Side-chain changes in an antibody Fv modelled against a START-like domain protein

The target is a START-like domain-containing protein from Bacteroidota, and the sequence used may cover only one domain of it. The site combines a helical surface, bearing both acidic and hydrophobic side chains, with neighbouring strands and loops.

Target sequence: MRSKYELEYTLNCSPKVLFSRLSTPEGLCEWFADNVIVEGDVFTFHWSKSESKARLITLRENKLVRFEWLDSEEPSTNYFEFRINIEELSGSLALIISDFAEAEEKEDAIFLWDSQISDLKRLLGM

Starting Fv: VH: QVQLQQSGPRLVRPSQTLSLTCAISGDSVSNSAMSWSWIRQSPSRGLEWLGRTRYKSIWFNDYAVSVKSRITVNPDTSRNQFTLQLNSVTPEDTALYYCAREKRDYRRFAYYFDYWGQGTLVTVSS VL: QSALTQPASVSGSPGQSITISCTGTSSDSKIRSFVSWYQQHPDKAPKVLLYEVSKRLSGVSSRFSGSKSGNTASLTISGLQAEDQADYHCSSFKLGFQMVFGGGTKLTVL

Predicted structure:
């Protein structure tokens, strides 16, 4: 059974800079996938041995991006989401990632997100 | 059809810098779907990954903790090659050194070395 | 010390099946779905056989299969042949973008 999990990463950049890397093919191509092609609202993400298609279903400027994977029969558990949050007390920028995984795969999925976010941080000069 | 051809000195004196070169044909060192790694092998330590370089908008380098203070991996796009520099060598750095192409698939759990150079036996002694 | 533990040697007769294990040695070196297996003949570079625990590279015989249970991955070679005599290495990916290898297993075909 796939269950939802959320990850939080503290970043040192402006919301606008981060949002462009989360919401555009050019930006996502810099860290998330090897190549990104967009047709309408459908993003095709390429990795060396694979590709996956997702529909951009929610976009709130500088706040939220949600993609729904098109290769699943259960869309309620087959999306991923980026949310930008400014912590009220510290003013720190957080990237919150929502995703789904089987219990057996969750640790590996988190490890992959950690790896990709580390690339994003280095791209942004952190 | 990808080939990796190694070159460099086979004898290095203690405290000097070990330098090896890996020339690539059939692919590009700037291919963002791949990483380019150095791996060494010795009877006492088996196979040991040393470091990688990868182009993704900028150059990313990662190094094994055991050698991080002494290692540099440099790409050269004009010659389509990448180099290993290992500073301050000791006899414990005597090993058979390989370069290899590293495949990564962020959507899958696929991390492996599919093409390897021919190997260079480097001896560190006075 | 290797981050992944393999038996130093295994042996089998032609036609038999053998299994080589690969076990993580710490929480940072846990066996994950990132397991790959390499075959290395004497004086040759390693050749990848499997990735993602059980997926075979193109051109690799179906006699080679892989599995994972808990903190242990396994390579099984069925219908053992003389040319299978080689060293076998497992690898995994760990935190900090580190690739790690097992210590290697020498397979002898009797």
């Amino acid at each position: 059974m796939r269950s939802k999990y959320e990850l939080e990463y503290t970043l040192n950049c402006s919301p606008k800079v981060l949002f462009s890397r989360l919401s555009t093919p050019e930006g996502l191509c810099e860290w998330f996938a090897d190549n990104v092609i967009v047709e309408g609202d459908v993003f095709t993400f390429h990795w060396s041995k694979s590709e996956s298609k997702a529909r951009l279903i929610t976009l709130r400027e500088n706040k939220l991006v949600r993609f729904e994977w098109l290769d699943s029969e259960e869309p309620s558990t087959n999306y991923f989401e980026f949310r930008i949050n400014i912590e009220e007390l510290s003013g720190s920028l957080a990237l919150i990632i929502s995703d789904f995984a089987e219990a057996e795969e969750k640790e590996d999925a988190i490890f992959l997100w950690d790896s990709q976010i580390s690339d994003l941080k280095r791209l942004l000069g952190m | 059809q990808v080939q990796l051809q190694q070159s460099g000195p086979r004898l290095v004196r203690p405290s000097q810098t070990l330098s090896l070169t890996c020339a690539i044909s059939g692919d590009s060192v700037s291919n963002s779907a791949m990483s380019w790694s150095w791996i060494r092998q010795s009877p006492s330590r088996g196979l040991e990954w040393l470091g990688r370089t990868r182009y993704k908008s900028i150059w990313f380098n990662d190094y094994a903790v055991s050698v991080k203070s002494r290692i540099t991996v440099n790409p050269d796009t004009s010659r389509n090659q990448f180099t290993l520099q290992l500073n301050s060598v000791t006899p414990e750095d005597t090993a058979l050194y390989y370069c290899a192409r590293e495949k990564r698939d962020y959507r899958r759990f696929a991390y492996y070395f599919d093409y390897w150079g021919q190997g260079t036996l480097v001896t560190v002694s006075s | 010390q290797s981050a992944l533990t393999q038996p130093a040697s295994v042996s089998g007769s032609p036609g038999q099946s053998i299994t080589i294990s690969c076990t993580g040695t710490s929480s940072d070196s846990k066996i994950r779905s990132f397991v790959s297996w390499y075959q290395q003949h004497p004086d040759k570079a390693p050749k990848v056989l499997l990735y993602e625990v059980s997926k075979r590279l193109s051109g690799v015989s179906s006699r080679f299969s892989g599995s994972k249970s808990g903190n242990t991955a396994s390579l099984t070679i069925s219908g053992l042949q003389a040319e299978d005599q080689a060293d076998y290495h497992c690898s995994s990916f760990k935190l900090g973008f580190q690739m790690v290898f097992g210590g290697g297993t020498k397979l002898t075909v009797l």

All structures and outcomes described here are computed predictions, and none comes from an experiment. Binder residues are marked HC for the heavy chain or LC for the light chain, and unmarked residues belong to the target. Numbering runs sequentially along each chain.

In the starting model, HC CDR2 meets E30, D34, D119, R122 and L123, while HC CDR3 reaches from the W47 to S50 stretch across to L112 and Q116. The light chain lies mainly along the helical surface from E107 to S118.

Trial 1 makes the change HC R108Y in CDR3, where the arginine rests against S50. Predicted binding is essentially unchanged, and the starting design is retained. The tyrosine also rests against S50, which suggests that this contact does not need a positive charge.

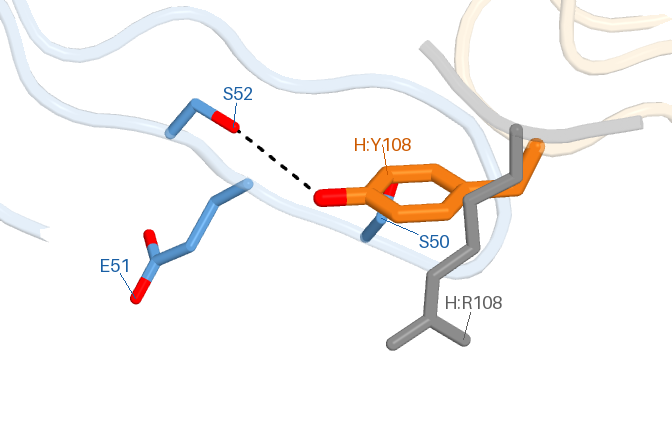
HC R108Y is shown with the old side chain in gray, the new one in orange, and target residues S50, E51 and S52 in blue. Here and below, any dashes link polar atoms that lie close in one sampled model; the description keeps to bonds found in a majority of the models.

Trial 2 tests LC F97N, replacing a CDR3 phenylalanine that lies against S115 and S118. The result is a predicted gain, and the variant becomes the best design so far. The asparagine forms a hydrogen bond with S115. Elsewhere, HC D105 gains a hydrogen bond to the K49 backbone, and HC K56 loses its bond to the D34 backbone. This serine-lined patch may better accommodate a side chain smaller than phenylalanine.

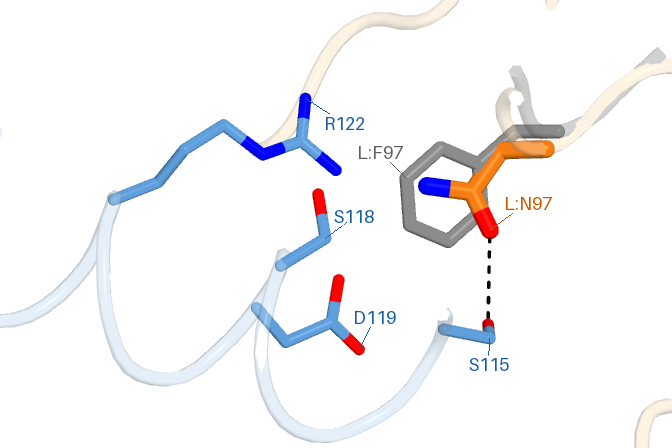
LC F97N is shown beside target residues S115, S118, D119 and R122.

In trial 3, LC N97H exchanges that asparagine, bonded to S115, for histidine. There is no clear predicted gain or loss, so asparagine stays. Histidine contacts S115 and hydrogen-bonds to S118, apparently trading one polar interaction for a comparable one.

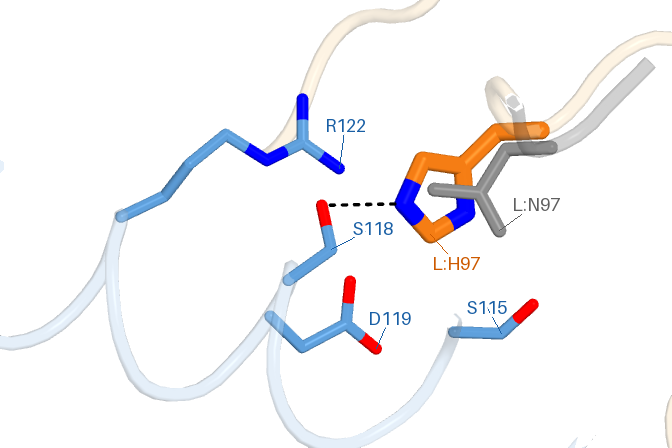
Target residues S115, S118, D119 and R122 are drawn around LC N97H.

Trial 4 combines HC F60H/Y106N/R107F. The CDR2 phenylalanine contacts D119 and R122. In CDR3, the tyrosine touches W47, S115 and Q116 and hydrogen-bonds to D119, while the arginine lies against W47 and W69. Together the changes give a predicted loss, and none is kept. The histidine preserves the contacts with D119 and R122, but the asparagine reaches only W47, and the new phenylalanine leaves the tryptophans and merely grazes S50. The salt bridge from HC K56 to D34 also disappears. Reduced CDR3 contact is a plausible cause, although the effects of the individual changes cannot be separated.

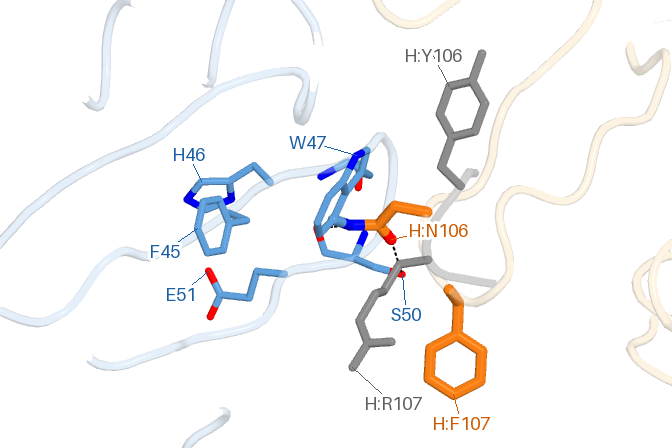
HC Y106N/R107F is shown near target residues W47, S50 and E51, with the old binder superimposed on the new pose.

Trial 5 introduces HC Y111F at a CDR3 tyrosine that touches L112. A predicted gain follows, and the change is carried forward. The phenylalanine keeps the L112 contact, while HC S32 gains a hydrogen bond to the D34 backbone and HC Y106 loses its bond to D119. Removing the hydroxyl may help because a polar group is costly to bury beside a leucine.

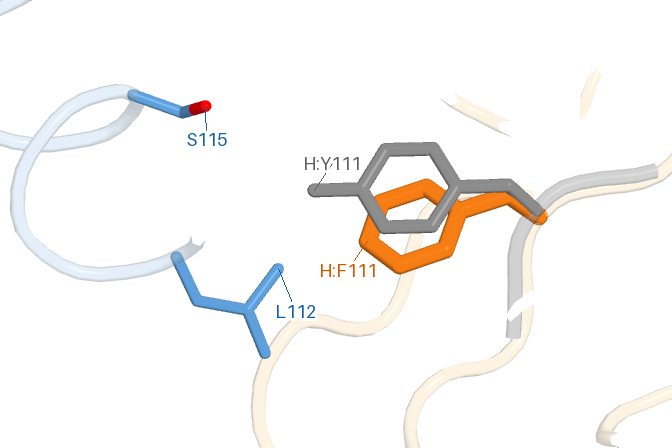
HC Y111F appears with target residues L112 and S115.

Trial 6 examines HC A33S in CDR1, where the alanine sits against D34. The prediction is neutral, and alanine remains. Serine makes the same contact without adding a hydrogen bond to the target, so its hydroxyl seems to offer little.

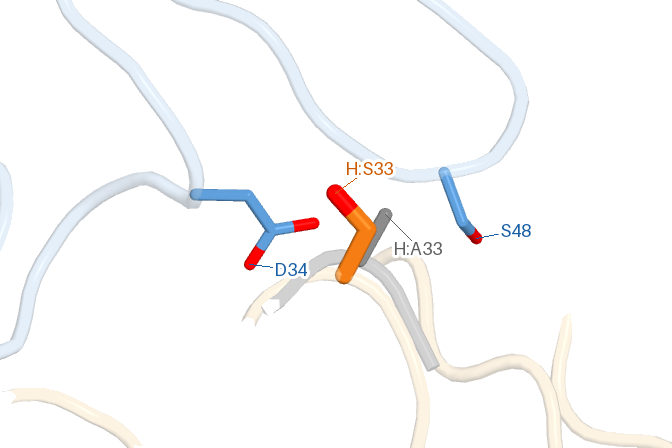
HC A33S is drawn next to target residues D34 and S48.

Trial 7 makes the change LC N97L. In the model of the best design so far, the asparagine now only skims S115, S118, D119 and R122. Predicted binding holds level, and the change is not adopted. Leucine rests against S115, while LC F93 loses contact with L112 and S115. Since leucine and histidine each match asparagine, the gain in trial 2 probably owes more to removing the bulky phenyl ring than to a particular hydrogen bond.

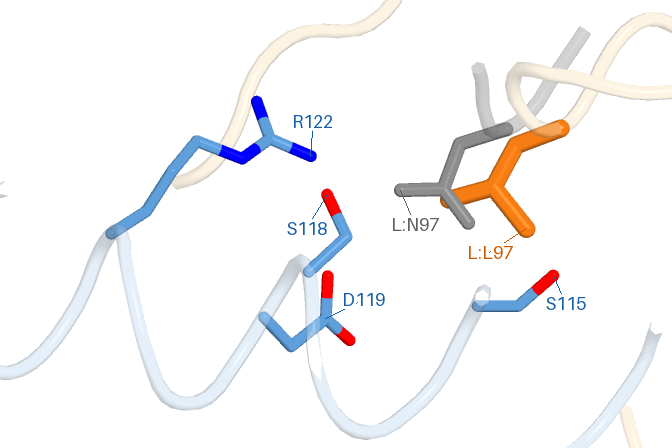
LC N97L is shown with target residues S115, S118, D119 and R122.

In trial 8, LC L95P replaces a CDR3 leucine in contact with target F111. This yields a predicted gain and joins the best design so far. Proline maintains that contact, and elsewhere HC R107 forms a salt bridge with D71 and LC R32 reaches E107. Proline restricts the backbone and may hold the loop in a suitable shape, though the local contacts alone do not explain the gain.

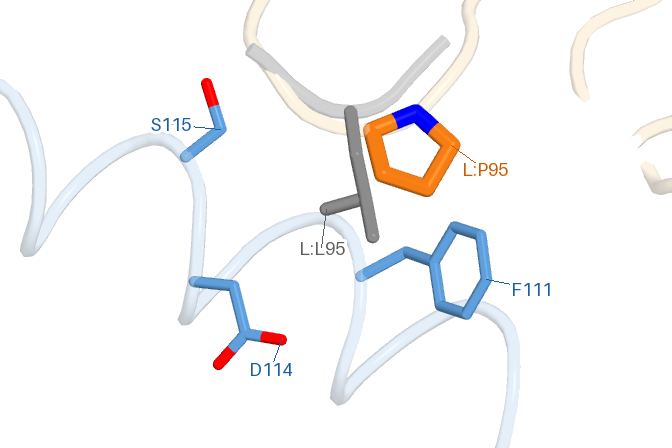
Target residues F111, D114 and S115 are shown alongside LC L95P.

Trial 9 tests HC F60D at the CDR2 phenylalanine lying over D119 and R122. The predicted loss is large, and phenylalanine is retained. The aspartate forms a salt bridge with R122 but also brings its negative charge close to D119, and the bridge from HC R107 to D71 is lost. Charge repulsion and the removal of a nonpolar surface probably outweigh the new ion pair.

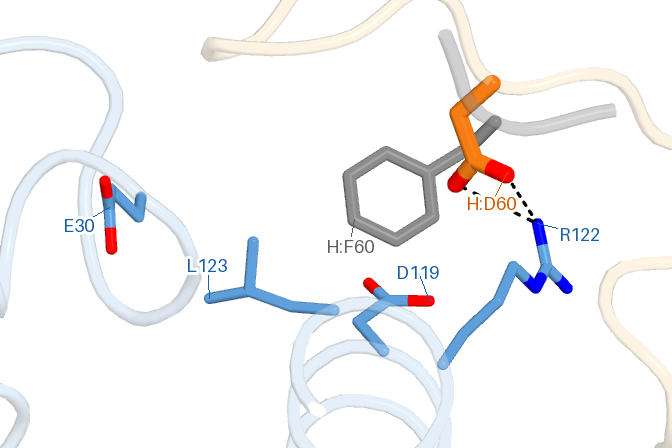
HC F60D is shown among target residues E30, D119, R122 and L123.

Trial 10 introduces HC K103I in CDR3, where the lysine touches S48 and sits near the similarly charged K49. The change brings a predicted gain and is kept. Isoleucine makes only marginal contact with S48 and K49, so relief of repulsion is a likelier reason than added packing. This reading is tentative, because HC R101 comes close to K49 in the same model.

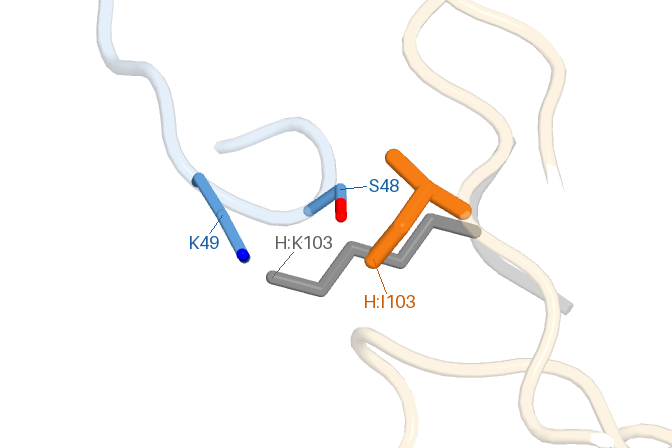
HC K103I appears beside target residues S48 and K49.

Trial 11 examines HC Y106P. At this stage the tyrosine contacts W47, L112, S115 and Q116 and hydrogen-bonds to S115. Neither a gain nor a loss is predicted, and tyrosine stays. Proline retains only W47 and L112, while HC I103 settles against S48 and K49 and HC R107 loses its bridge to D71. The hydrophobic contacts may be what matters most here, or the shifts along the loop may offset one another.

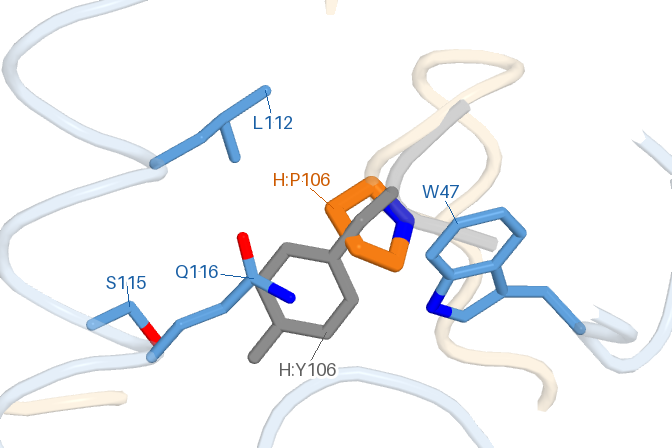
HC Y106P is drawn with target residues W47, L112, S115 and Q116.

In trial 12, LC R32K alters a CDR1 arginine that lies against D108 and forms a salt bridge with it. Predicted binding is about the same, so arginine is retained. Lysine touches D108 and target F111 without forming the bridge, suggesting that this ion pair is dispensable.

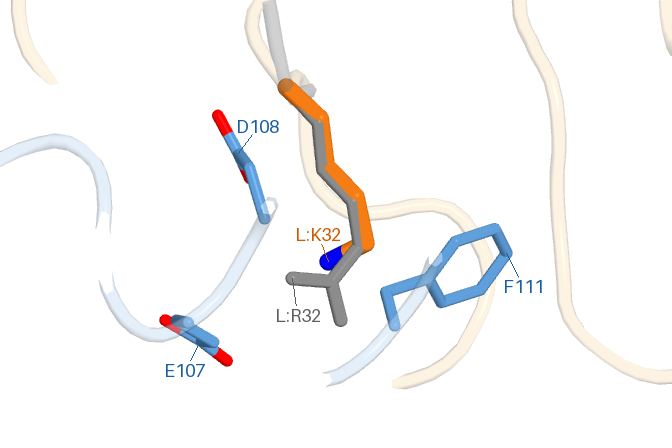
LC R32K is shown near target residues E107, D108 and F111.

Trial 13 makes the change HC F60L, at a phenylalanine that contacts only R122 in the best design so far. The predicted effect is neutral, and the change is set aside. Leucine lies against both D119 and R122. Taken with the aspartate result, this suggests that the position suits a nonpolar side chain, which need not be aromatic.

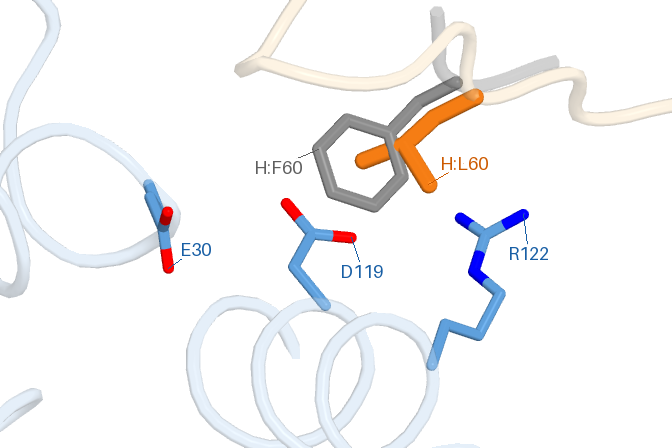
Target residues E30, D119 and R122 are drawn with HC F60L.

Trial 14 combines HC S32T/R108S with LC K94Q. Beforehand, HC S32 in CDR1 hydrogen-bonds to the D34 backbone, HC R108 rests against S50, and LC K94 in CDR3 just brushes target F111. The set produces a predicted gain, and all three changes are carried forward. Threonine keeps the backbone bond, serine scarcely reaches K49 and S50, and glutamine remains as peripheral as the lysine. HC A33 regains D34, HC I103 closes on S48 and K49, and HC R101 is no longer near K49, although LC R32 loses its bridge to D108. Shedding positive charge may help HC CDR3 settle beside K49, but no single change can be credited.

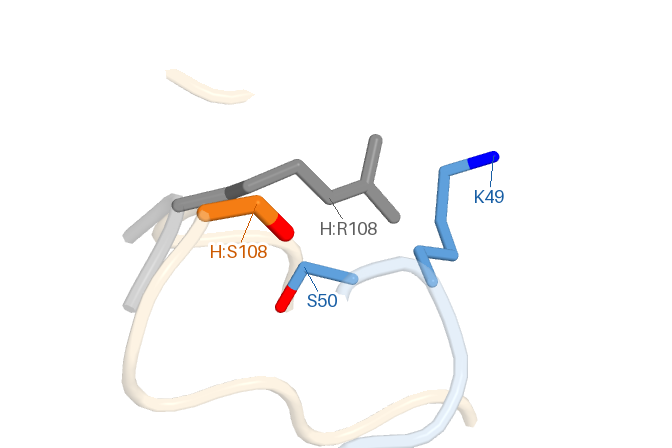
HC R108S is shown with target residues K49 and S50.

Trial 15 tests LC Q94G, removing a side chain that makes only glancing contact with target F111. The prediction shows no appreciable difference, and glutamine stays. Glycine is similarly marginal, while LC F93 regains contact with S115. The side chain at this position appears to contribute little directly.

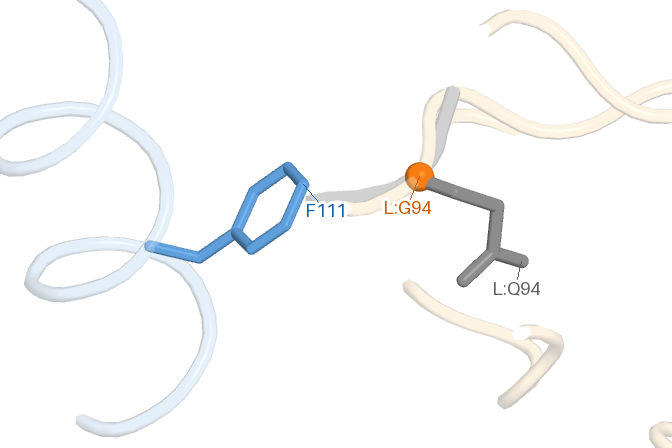
LC Q94G appears next to target residue F111.

The best design overall is that of trial 14, carrying HC S32T/K103I/R108S/Y111F and LC K94Q/L95P/F97N. It shows a large predicted gain over the start, and its interface is modelled with confidence.

Final Fv: VH: QVQLQQSGPRLVRPSQTLSLTCAISGDSVSNTAMSWSWIRQSPSRGLEWLGRTRYKSIWFNDYAVSVKSRITVNPDTSRNQFTLQLNSVTPEDTALYYCAREIRDYRSFAFYFDYWGQGTLVTVSS VL: QSALTQPASVSGSPGQSITISCTGTSSDSKIRSFVSWYQQHPDKAPKVLLYEVSKRLSGVSSRFSGSKSGNTASLTISGLQAEDQADYHCSSFQPGNQMVFGGGTKLTVL

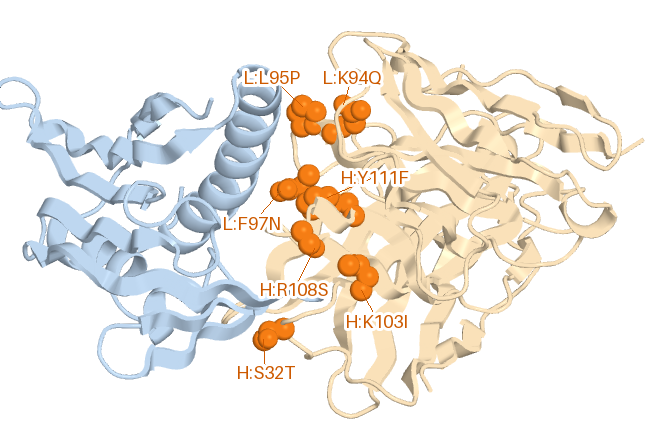
The whole final complex is shown with the target in pale blue, the binder in pale orange, and the side chains that differ from the start as orange spheres.

The predictions favor a binder that covers target F111 and L112 with nonpolar side chains, here HC F109, HC F111, LC F34, LC F93 and LC P95. Beside S115 and S118, LC position 97 does better with asparagine than with phenylalanine, and histidine or leucine serves about as well as asparagine. At the strands and adjoining loop, the modelled interface rests on HC D105 bonding to K49 and S50, tyrosine or proline at HC position 106 against W47, and HC R107 lying against W47 and W69. Salt bridges join HC K56 to D34, HC R54 to D119, HC D62 to R122 and LC K30 to E107, although no trial tests these directly.

The predictions also favor isoleucine over lysine at HC position 103, and phenylalanine or leucine at HC position 60. They argue against crowding K49 with positive charge, against replacing HC F60, Y106 and R107 together in a way that thins the CDR3 contacts, and most strongly against an acidic side chain at HC position 60 beside D119, even when it can pair with R122.